# Antibody variants against PH0637

The antibody Fv studied here covers a patch of helices and adjoining loops on UPF0111 protein PH0637 from Pyrococcus horikoshii. The surface is largely polar, with several acidic side chains set among basic and hydrophobic ones.

Target sequence: MIKMQVWKKLFAKSPFKPLIRHAEVVVQTVETLEKALDSWARGDYENMKEYAKKVDDLEDIADKIKSELRDSITSKLLMPVQRTDILEYLHMQDKIADAAEDTAKWLLIKRNLDSIPNDIKDIILKMGKESIKAAKLVYEAIKQLDNVLESGFAEKEIKKEYKIIKQIEEVESKIDGLDSKLMEIVFTSELDWKDGLYILNIARTLSNISDKAKDTAERIRVLMNK

Starting antibody: VH: QVQLVQSGAEVKKPGASVKVSCETSGYTFTDYGISWVRQAPGHGLEWMGWISAWNKVTNYAQKLQGRVTMTTDTSTSTAYMELRSLRSDDTAVYYCARTSLKGIDWVRFDYWGQGTLVTVSS VL: DIQMTQSPSSVSASVGDRVTITCRASTRISDYLAWFQHKPGKAPKLLIYKASTLESGVPSRFSGSGSGTDFTLTISSLQPEDFATYYCQQYNYYPKTFGQGTRLEIK

Folding the sequences together gives this model.
Amino acid sequence: MIKMQVWKKLFAKSPFKPLIRHAEVVVQTVETLEKALDSWARGDYENMKEYAKKVDDLEDIADKIKSELRDSITSKLLMPVQRTDILEYLHMQDKIADAAEDTAKWLLIKRNLDSIPNDIKDIILKMGKESIKAAKLVYEAIKQLDNVLESGFAEKEIKKEYKIIKQIEEVESKIDGLDSKLMEIVFTSELDWKDGLYILNIARTLSNISDKAKDTAERIRVLMNK
Amino acid sequence: QVQLVQSGAEVKKPGASVKVSCETSGYTFTDYGISWVRQAPGHGLEWMGWISAWNKVTNYAQKLQGRVTMTTDTSTSTAYMELRSLRSDDTAVYYCARTSLKGIDWVRFDYWGQGTLVTVSS
Amino acid sequence: DIQMTQSPSSVSASVGDRVTITCRASTRISDYLAWFQHKPGKAPKLLIYKASTLESGVPSRFSGSGSGTDFTLTISSLQPEDFATYYCQQYNYYPKTFGQGTRLEIK
Repeated sequence: MIKMQVWKKLFAKSPFKPLIRHAEVVVQTVETLEKALDSWARGDYENMKEYAKKVDDLEDIADKIKSELRDSITSKLLMPVQRTDILEYLHMQDKIADAAEDTAKWLLIKRNLDSIPNDIKDIILKMGKESIKAAKLVYEAIKQLDNVLESGFAEKEIKKEYKIIKQIEEVESKIDGLDSKLMEIVFTSELDWKDGLYILNIARTLSNISDKAKDTAERIRVLMNK
Repeated sequence: QVQLVQSGAEVKKPGASVKVSCETSGYTFTDYGISWVRQAPGHGLEWMGWISAWNKVTNYAQKLQGRVTMTTDTSTSTAYMELRSLRSDDTAVYYCARTSLKGIDWVRFDYWGQGTLVTVSS
Repeated sequence: DIQMTQSPSSVSASVGDRVTITCRASTRISDYLAWFQHKPGKAPKLLIYKASTLESGVPSRFSGSGSGTDFTLTISSLQPEDFATYYCQQYNYYPKTFGQGTRLEIK
């Protein structure tokens, strides 16, 4: 109830400011996932478990914010942008946190990582670093969209927005390349089939972070065009 | 200036235990791990295991499981390696080495102690 | 465990010579290989990691190459201080394992 009125006040200032607030939690979620991945790679199950639980808690917070924002949207927010465009953006941005939680759940499954070689762990860590970069760029993109609105859609501010969107696409492409390299190693190595399946599922959830970041960037184009 | 200073040489009988210390200075102890490596006379280097100074998680070489215990004391920035049920083939120089806790870098050893000779003889 | 086999077991060479030491892994280890120098009475010293990356402060006459199973340490112009035993170490698979060593003698 008190939080509902806070969200309504933010929507009154700008249709994008509540989305920025949600993006802050999404970034925290993915940053916490990187700490879980670092611990996982060195075989530190207990520290990894602690960070994985924090990822789950942060994803729950992001999901709760999404639900409160959805309930707080009024017809008055329709003046600069359509309600459905805001909700579609919010849905895609929230999927970034969902993908991070999925990754954390997979990390928890295997307690002993001695059978996983370091070349595989290294690629997974690189994918994690790029996933954080993607999430941070989404945060910068929604902040820049607010600047575009405040400037009255100045050409200079629009060009900055497209530059951020291009950077998100480059990061997504880099993660796809890392995923392809990992798949080759898994299928050409002497890795046990359960370990291979485990690694490929972790990689898939990490790739989904960047995929949802790219989808979110496409929604920024919709929001920028009215 | 990172330093790792180990305890002095020890002579033990078969069946006894030995505990080697590794006192560190010049860095934040809890940011790193400590690995233990030994070298028997006339033999190469053998990795024994590793401990995180941050949360005391350990990983031991499989052949030493059940005989080795690695610990840390954060208040003194000191790591310990205890090897039990000593045999004559445990005669070696024992080294501690610092290991990063970040990324893949934790697999290399940047700073080493001076070594501790442990002799097991009847 | 991954076996690391070094060749030769020892080598005698003169100052200024080019020396090559090889290391073979019993399975593919990608490029997750390190080279160490060990002098009597001293701790081992890291020279090269990731097969070819020179550790900070190590002279440029040391170089490493290889990937997969076959690796090489090269000293391009041998110096008197290079007398030592050299070890390769794989760190792709648990447990980390060392080669048996190559003793380099300077004549």

All structures and binding outcomes below are computer predictions, with no measurement behind them. Numbering is sequential along each chain. Antibody residues are marked heavy or light, and all others belong to the target. Each trial is compared with the parent, the best design up to that point.

## Asparagine in place of light Tyr94

What happens when a small amide replaces this CDR-L3 ring?

The change is predicted to be neutral, and the parent stays. Tyrosine rests against target Asp114, which the shorter asparagine hardly reaches. Packing elsewhere on Arg42 and Asp122 also disappears, suggesting that these contacts contribute little in this design.

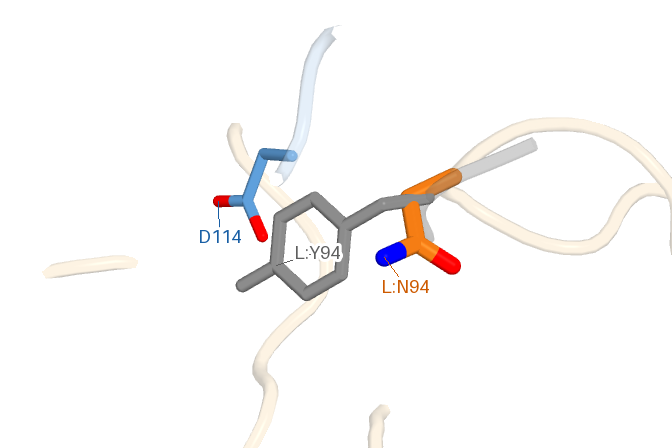
Asparagine in place of light Tyr94 is shown near Asp114, with the old side chain gray, the new one orange and the target blue. Only one of the repeated predictions is pictured each time, with dashes for its possible hydrogen bonds; a bond that most other predictions lack is treated as absent in the text.

## Alanine in place of heavy Gly103, lysine in place of light Tyr94

What do a methyl group in CDR-H3 and a positive charge in CDR-L3 do together?

The pair is predicted to be neutral and is not kept. Alanine meets target Leu125, and lysine forms a salt bridge with Asp114. However, the lysine also lies near the positive Lys121, and heavy Asn59 loses its hydrogen bond to Asp114, so gains and losses may cancel.

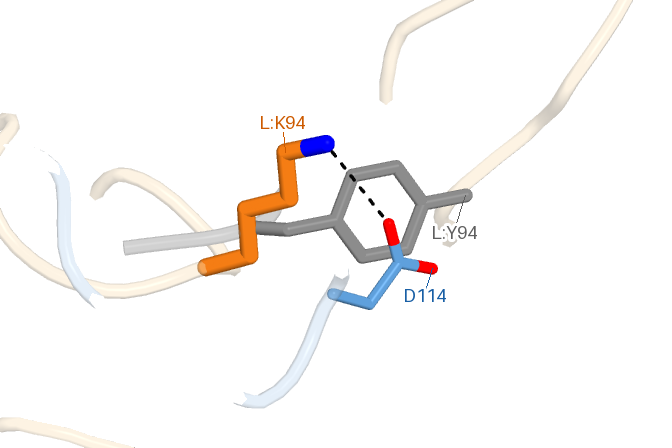
Lysine in place of light Tyr94 is shown with target Asp114.

## Threonine in place of light Tyr32

How does a smaller hydroxyl-bearing residue fare in CDR-L1?

It is predicted to be deleterious, so the parent stands. Tyrosine lies across target Asn118, Asp119 and Asp122 and hydrogen-bonds to the last, whereas threonine reaches only Asp119. New salt bridges from light Arg28 to Asp119 and light Lys50 to Asp122 apparently fail to compensate.

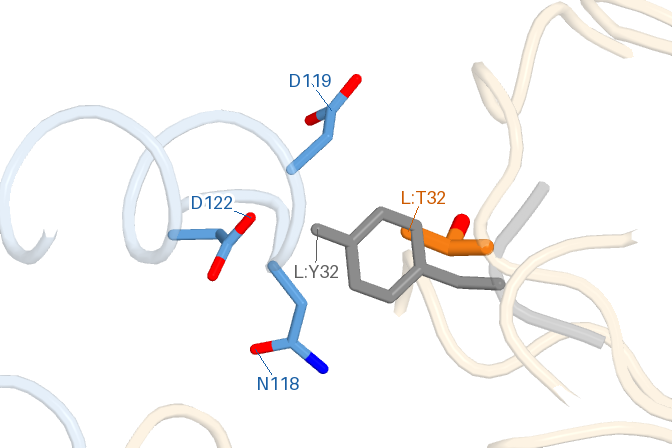
Threonine in place of light Tyr32 is shown with target Asn118, Asp119 and Asp122.

## Proline in place of heavy Gly103, tyrosine in place of light Lys96

What follows from adding a ring to both CDR-H3 and CDR-L3?

A slightly beneficial effect is predicted, and both changes enter the parent. Proline settles against target Leu125, which glycine only grazes, and may stiffen the loop. Tyrosine hydrogen-bonds to Asn118, where lysine has no lasting contact. Either change could account for the gain.

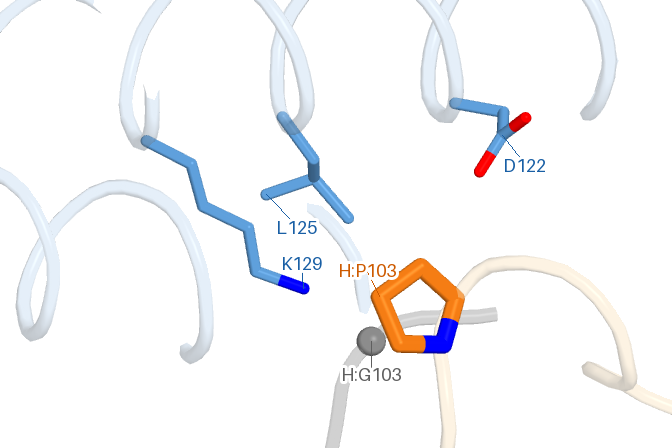
Proline in place of heavy Gly103 is shown with target Asp122, Leu125 and Lys129.

## Glutamine in place of heavy Val57

Does a longer, polar side chain at this CDR-H2 position matter?

The prediction is neutral, and valine stays. Glutamine hydrogen-bonds to the backbone of target Gly43, which valine merely brushes, and heavy Leu101 gains a backbone bond to Arg42. Hydrogen bonds to Asp44 and Asn118 are lost elsewhere, perhaps making this an even trade.

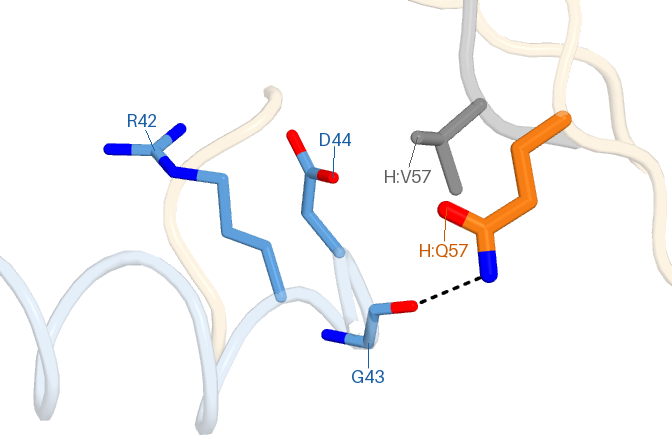
Glutamine in place of heavy Val57 is shown with target Arg42, Gly43 and Asp44.

## Glycine in place of heavy Ile104

What is the effect of removing this CDR-H3 side chain?

Removal is predicted to be beneficial and is carried forward. In the parent, isoleucine makes little contact with target Asp122, while glycine hydrogen-bonds to it through the backbone. Heavy Trp106 also gains a bond to Asp122, and heavy Pro103 meets Arg42. Losing a branched hydrophobic group probably lets the loop fit around the carboxylate.

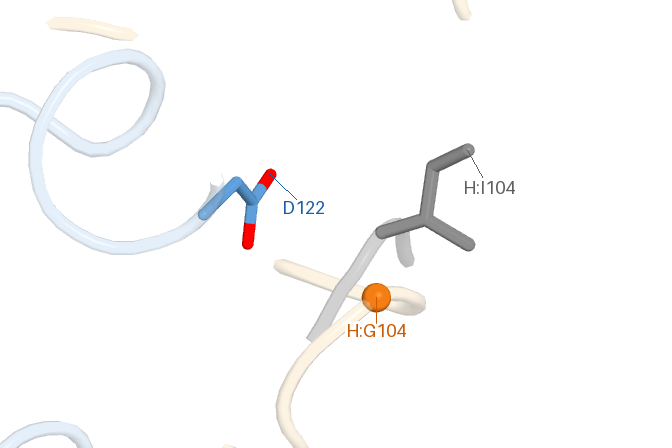
Glycine in place of heavy Ile104 is shown with target Asp122.

## Tryptophan in place of heavy Leu101, asparagine in place of heavy Trp106

What if CDR-H3 carries its tryptophan at a different position?

The swap is predicted to be neutral, leaving the parent unchanged. The new tryptophan lies against target Ala41 and Arg42 and bonds to the Ala41 backbone, where leucine only skims Arg42. Asparagine bonds to Asn118 but gives up the old ring's contacts with Ala41, Lys121 and Asp122. One change may offset the other.

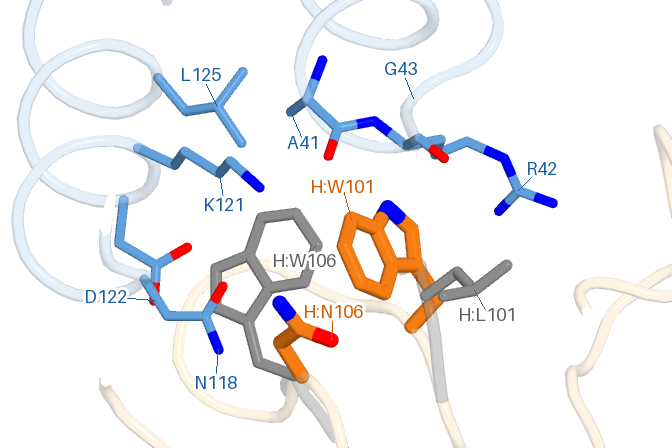
Tryptophan in place of heavy Leu101 and asparagine in place of heavy Trp106 are shown with target Ala41, Arg42, Asn118 and Asp122.

## Tyrosine in place of heavy Leu101, glutamine in place of light Thr27

How do larger side chains in CDR-H3 and CDR-L1 perform?

Together they are predicted to be beneficial, and both are kept. Tyrosine packs against target Arg42 and bonds to it through the backbone, while glutamine reaches Glu190. Both replace glancing contacts. An aromatic ring suits arginine's flat charged group, but this trial cannot apportion the credit.

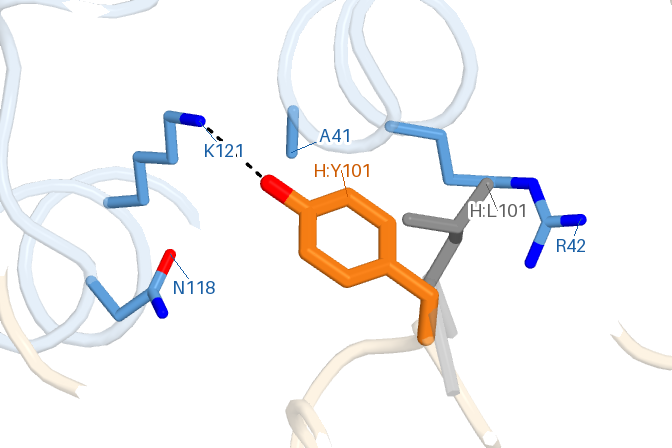
Tyrosine in place of heavy Leu101 is shown with target Ala41, Arg42, Asn118 and Lys121.

## Phenylalanine in place of light Asn92

What comes of exchanging this CDR-L3 amide for an aromatic ring?

The exchange is predicted to be strongly deleterious and is dropped. Asparagine hydrogen-bonds to the backbone of target Asn118 and Asp119 and to the Asp119 side chain. Phenylalanine keeps the bond between main chains and lies against Pro117 and Asp119, but its ring cannot replace the amide's bonds. Light Ser30 also loses its hold on Asp119. The broken polar network is the likely cause.

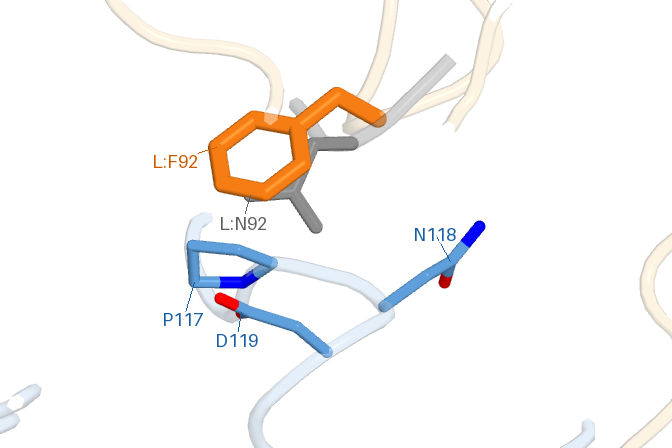
Phenylalanine in place of light Asn92 is shown with target Pro117, Asn118 and Asp119.

## Glycine in place of heavy Tyr101, tyrosine in place of heavy Trp106

How does CDR-H3 respond to less bulk at two positions?

The predicted effect is deleterious, so neither change is kept. Glycine gives up the packing and backbone bond at target Arg42. The new tyrosine bonds to the Ala41 backbone but lacks tryptophan's contacts with Asp122. Either loss could matter, as could a more flexible loop.

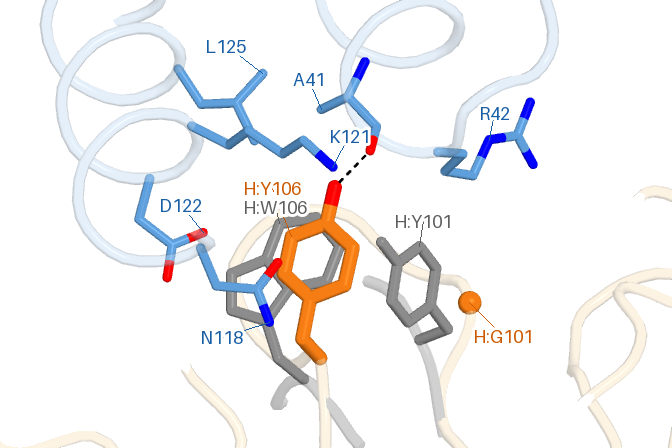
Glycine in place of heavy Tyr101 and tyrosine in place of heavy Trp106 are shown with target Ala41, Arg42, Asn118 and Asp122.

## Tyrosine in place of heavy Trp54, arginine in place of heavy Val57

What do a smaller ring and a positive charge do in CDR-H2?

They are predicted to be slightly beneficial, and both join the parent. Arginine forms a salt bridge with target Asp114, beyond valine's reach. Tyrosine, like tryptophan, only grazes Asp44, and heavy Tyr101 loses its backbone bond to Arg42. The salt bridge is a plausible source of the gain, though arginine is not tested alone.

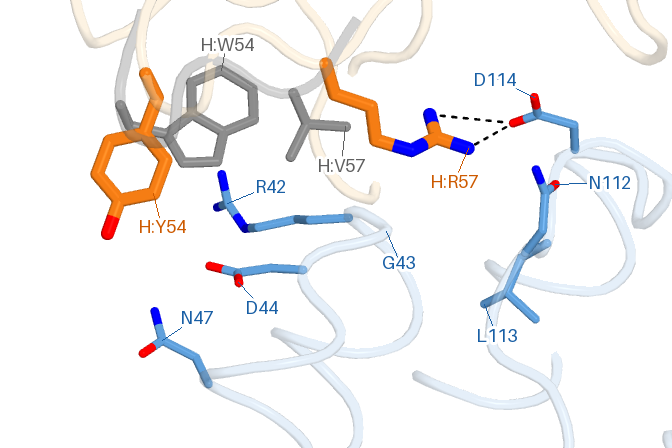
Tyrosine in place of heavy Trp54 and arginine in place of heavy Val57 are shown with target Gly43, Asp44, Asn47 and Asp114.

## Isoleucine in place of heavy Tyr101, histidine in place of light Asn92

How does a branched residue in CDR-H3 combine with a polar ring in CDR-L3?

This combination is predicted to be strongly deleterious, and the parent stands. Isoleucine scarcely reaches target Arg42, where tyrosine packs. Histidine retains a hydrogen bond to Asp119 but loses the amide's bonds to the target backbone, and light Ser30 loses its bond too. The resemblance to phenylalanine suggests that histidine contributes to the decline.

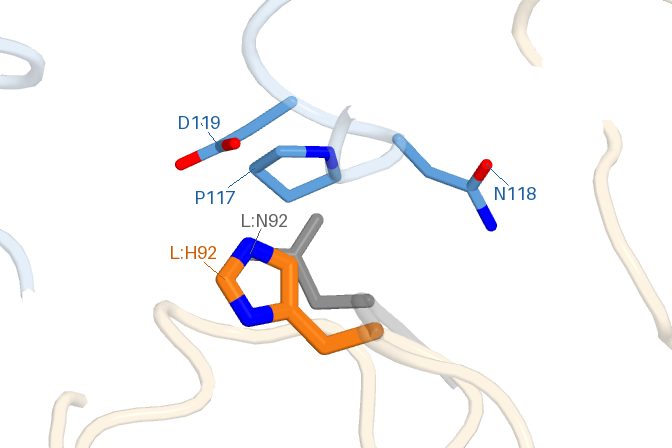
Histidine in place of light Asn92 is shown with target Pro117, Asn118 and Asp119.

## Glutamine in place of heavy Tyr101, asparagine in place of light Tyr32

What happens when two interface tyrosines become amides?

The outcome is predicted to be neutral, so both tyrosines stay. Contacts with target Arg42 at the heavy position and with Asn118, Asp119 and Asp122 at the light position become marginal. Heavy Tyr54 now engages Arg42 and Asp44, which may compensate. The contacts do not fully explain why this pair is tolerated when threonine in place of light Tyr32 is not.

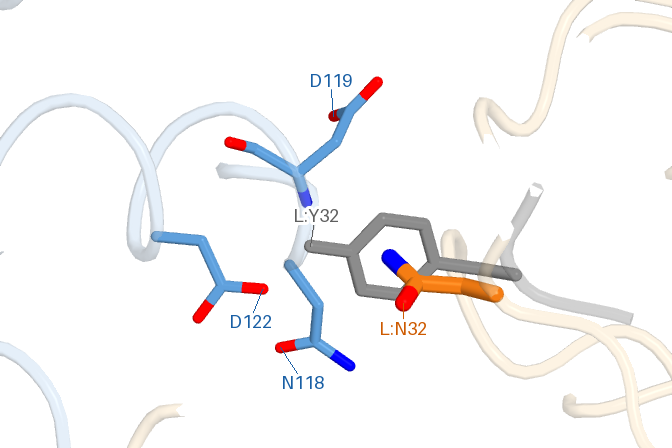
Asparagine in place of light Tyr32 is shown with target Asn118, Asp119 and Asp122.

## Leucine in place of heavy Trp106, threonine in place of light Asn92

What results from an aliphatic residue in CDR-H3 and a short hydroxyl side chain in CDR-L3?

A strongly deleterious effect is predicted, and the pair is dropped. Leucine preserves much of tryptophan's packing but loses target Ala41 and the hydrogen bond to Asp122. Threonine keeps only the main-chain bond to Asn118, and light Ser30 again loses its bond to Asp119. Both changes may contribute.

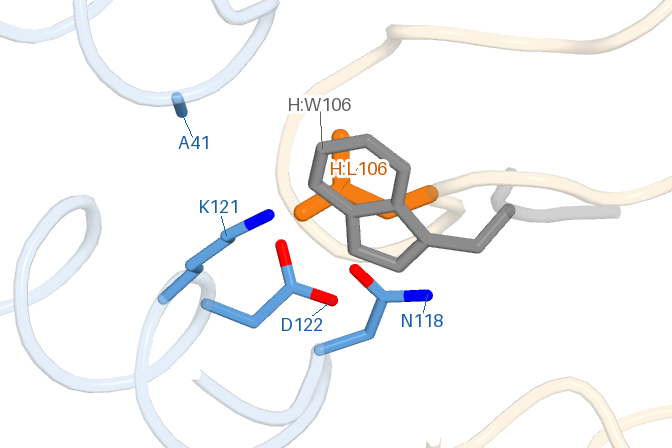
Leucine in place of heavy Trp106 is shown with target Ala41, Asn118, Lys121 and Asp122.

## The resulting design

The best design overall is the parent formed by the paired CDR-H2 changes, and its predicted binding is far better than that of the start. It carries heavy Tyr54, Arg57, Tyr101, Pro103 and Gly104, along with light Gln27 and Tyr96.

Final antibody: VH: QVQLVQSGAEVKKPGASVKVSCETSGYTFTDYGISWVRQAPGHGLEWMGWISAYNKRTNYAQKLQGRVTMTTDTSTSTAYMELRSLRSDDTAVYYCARTSYKPGDWVRFDYWGQGTLVTVSS VL: DIQMTQSPSSVSASVGDRVTITCRASQRISDYLAWFQHKPGKAPKLLIYKASTLESGVPSRFSGSGSGTDFTLTISSLQPEDFATYYCQQYNYYPYTFGQGTRLEIK

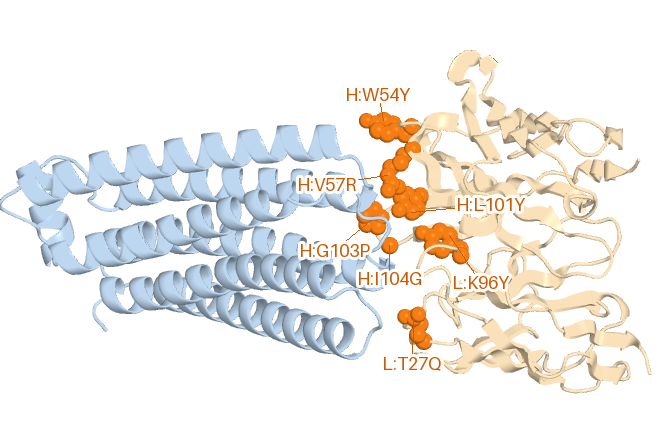
The whole final complex shows the target in pale blue, the antibody in pale orange and the side chains that differ from the start as orange spheres.

## What this target wants

The predictions favor a close polar fit to target Asn118, Asp119 and Asp122. The clearest preference is for the small amide of light Asn92, which bonds to the target backbone, supported by the hydroxyls of light Ser30, Tyr32 and Tyr96. Beside Asp122, they favor the bare backbone of heavy Gly104, with heavy Trp106 supplying packing and another hydrogen bond.

Around this center, the favored design sets heavy Tyr101 against target Arg42, heavy Pro103 against Leu125, light Gln27 against Glu190 and the positive heavy Arg57 beside Asp114. Each arrives in a paired change, so its own contribution is uncertain. Light position 94 appears tolerant.

The predictions argue against replacing light Asn92, even with polar histidine or threonine, and against isoleucine's bulk at heavy position 104. Replacing light Tyr32, heavy Tyr101 or heavy Trp106 is risky, and is predicted to be neutral only in certain pairs where another aromatic residue gains contacts.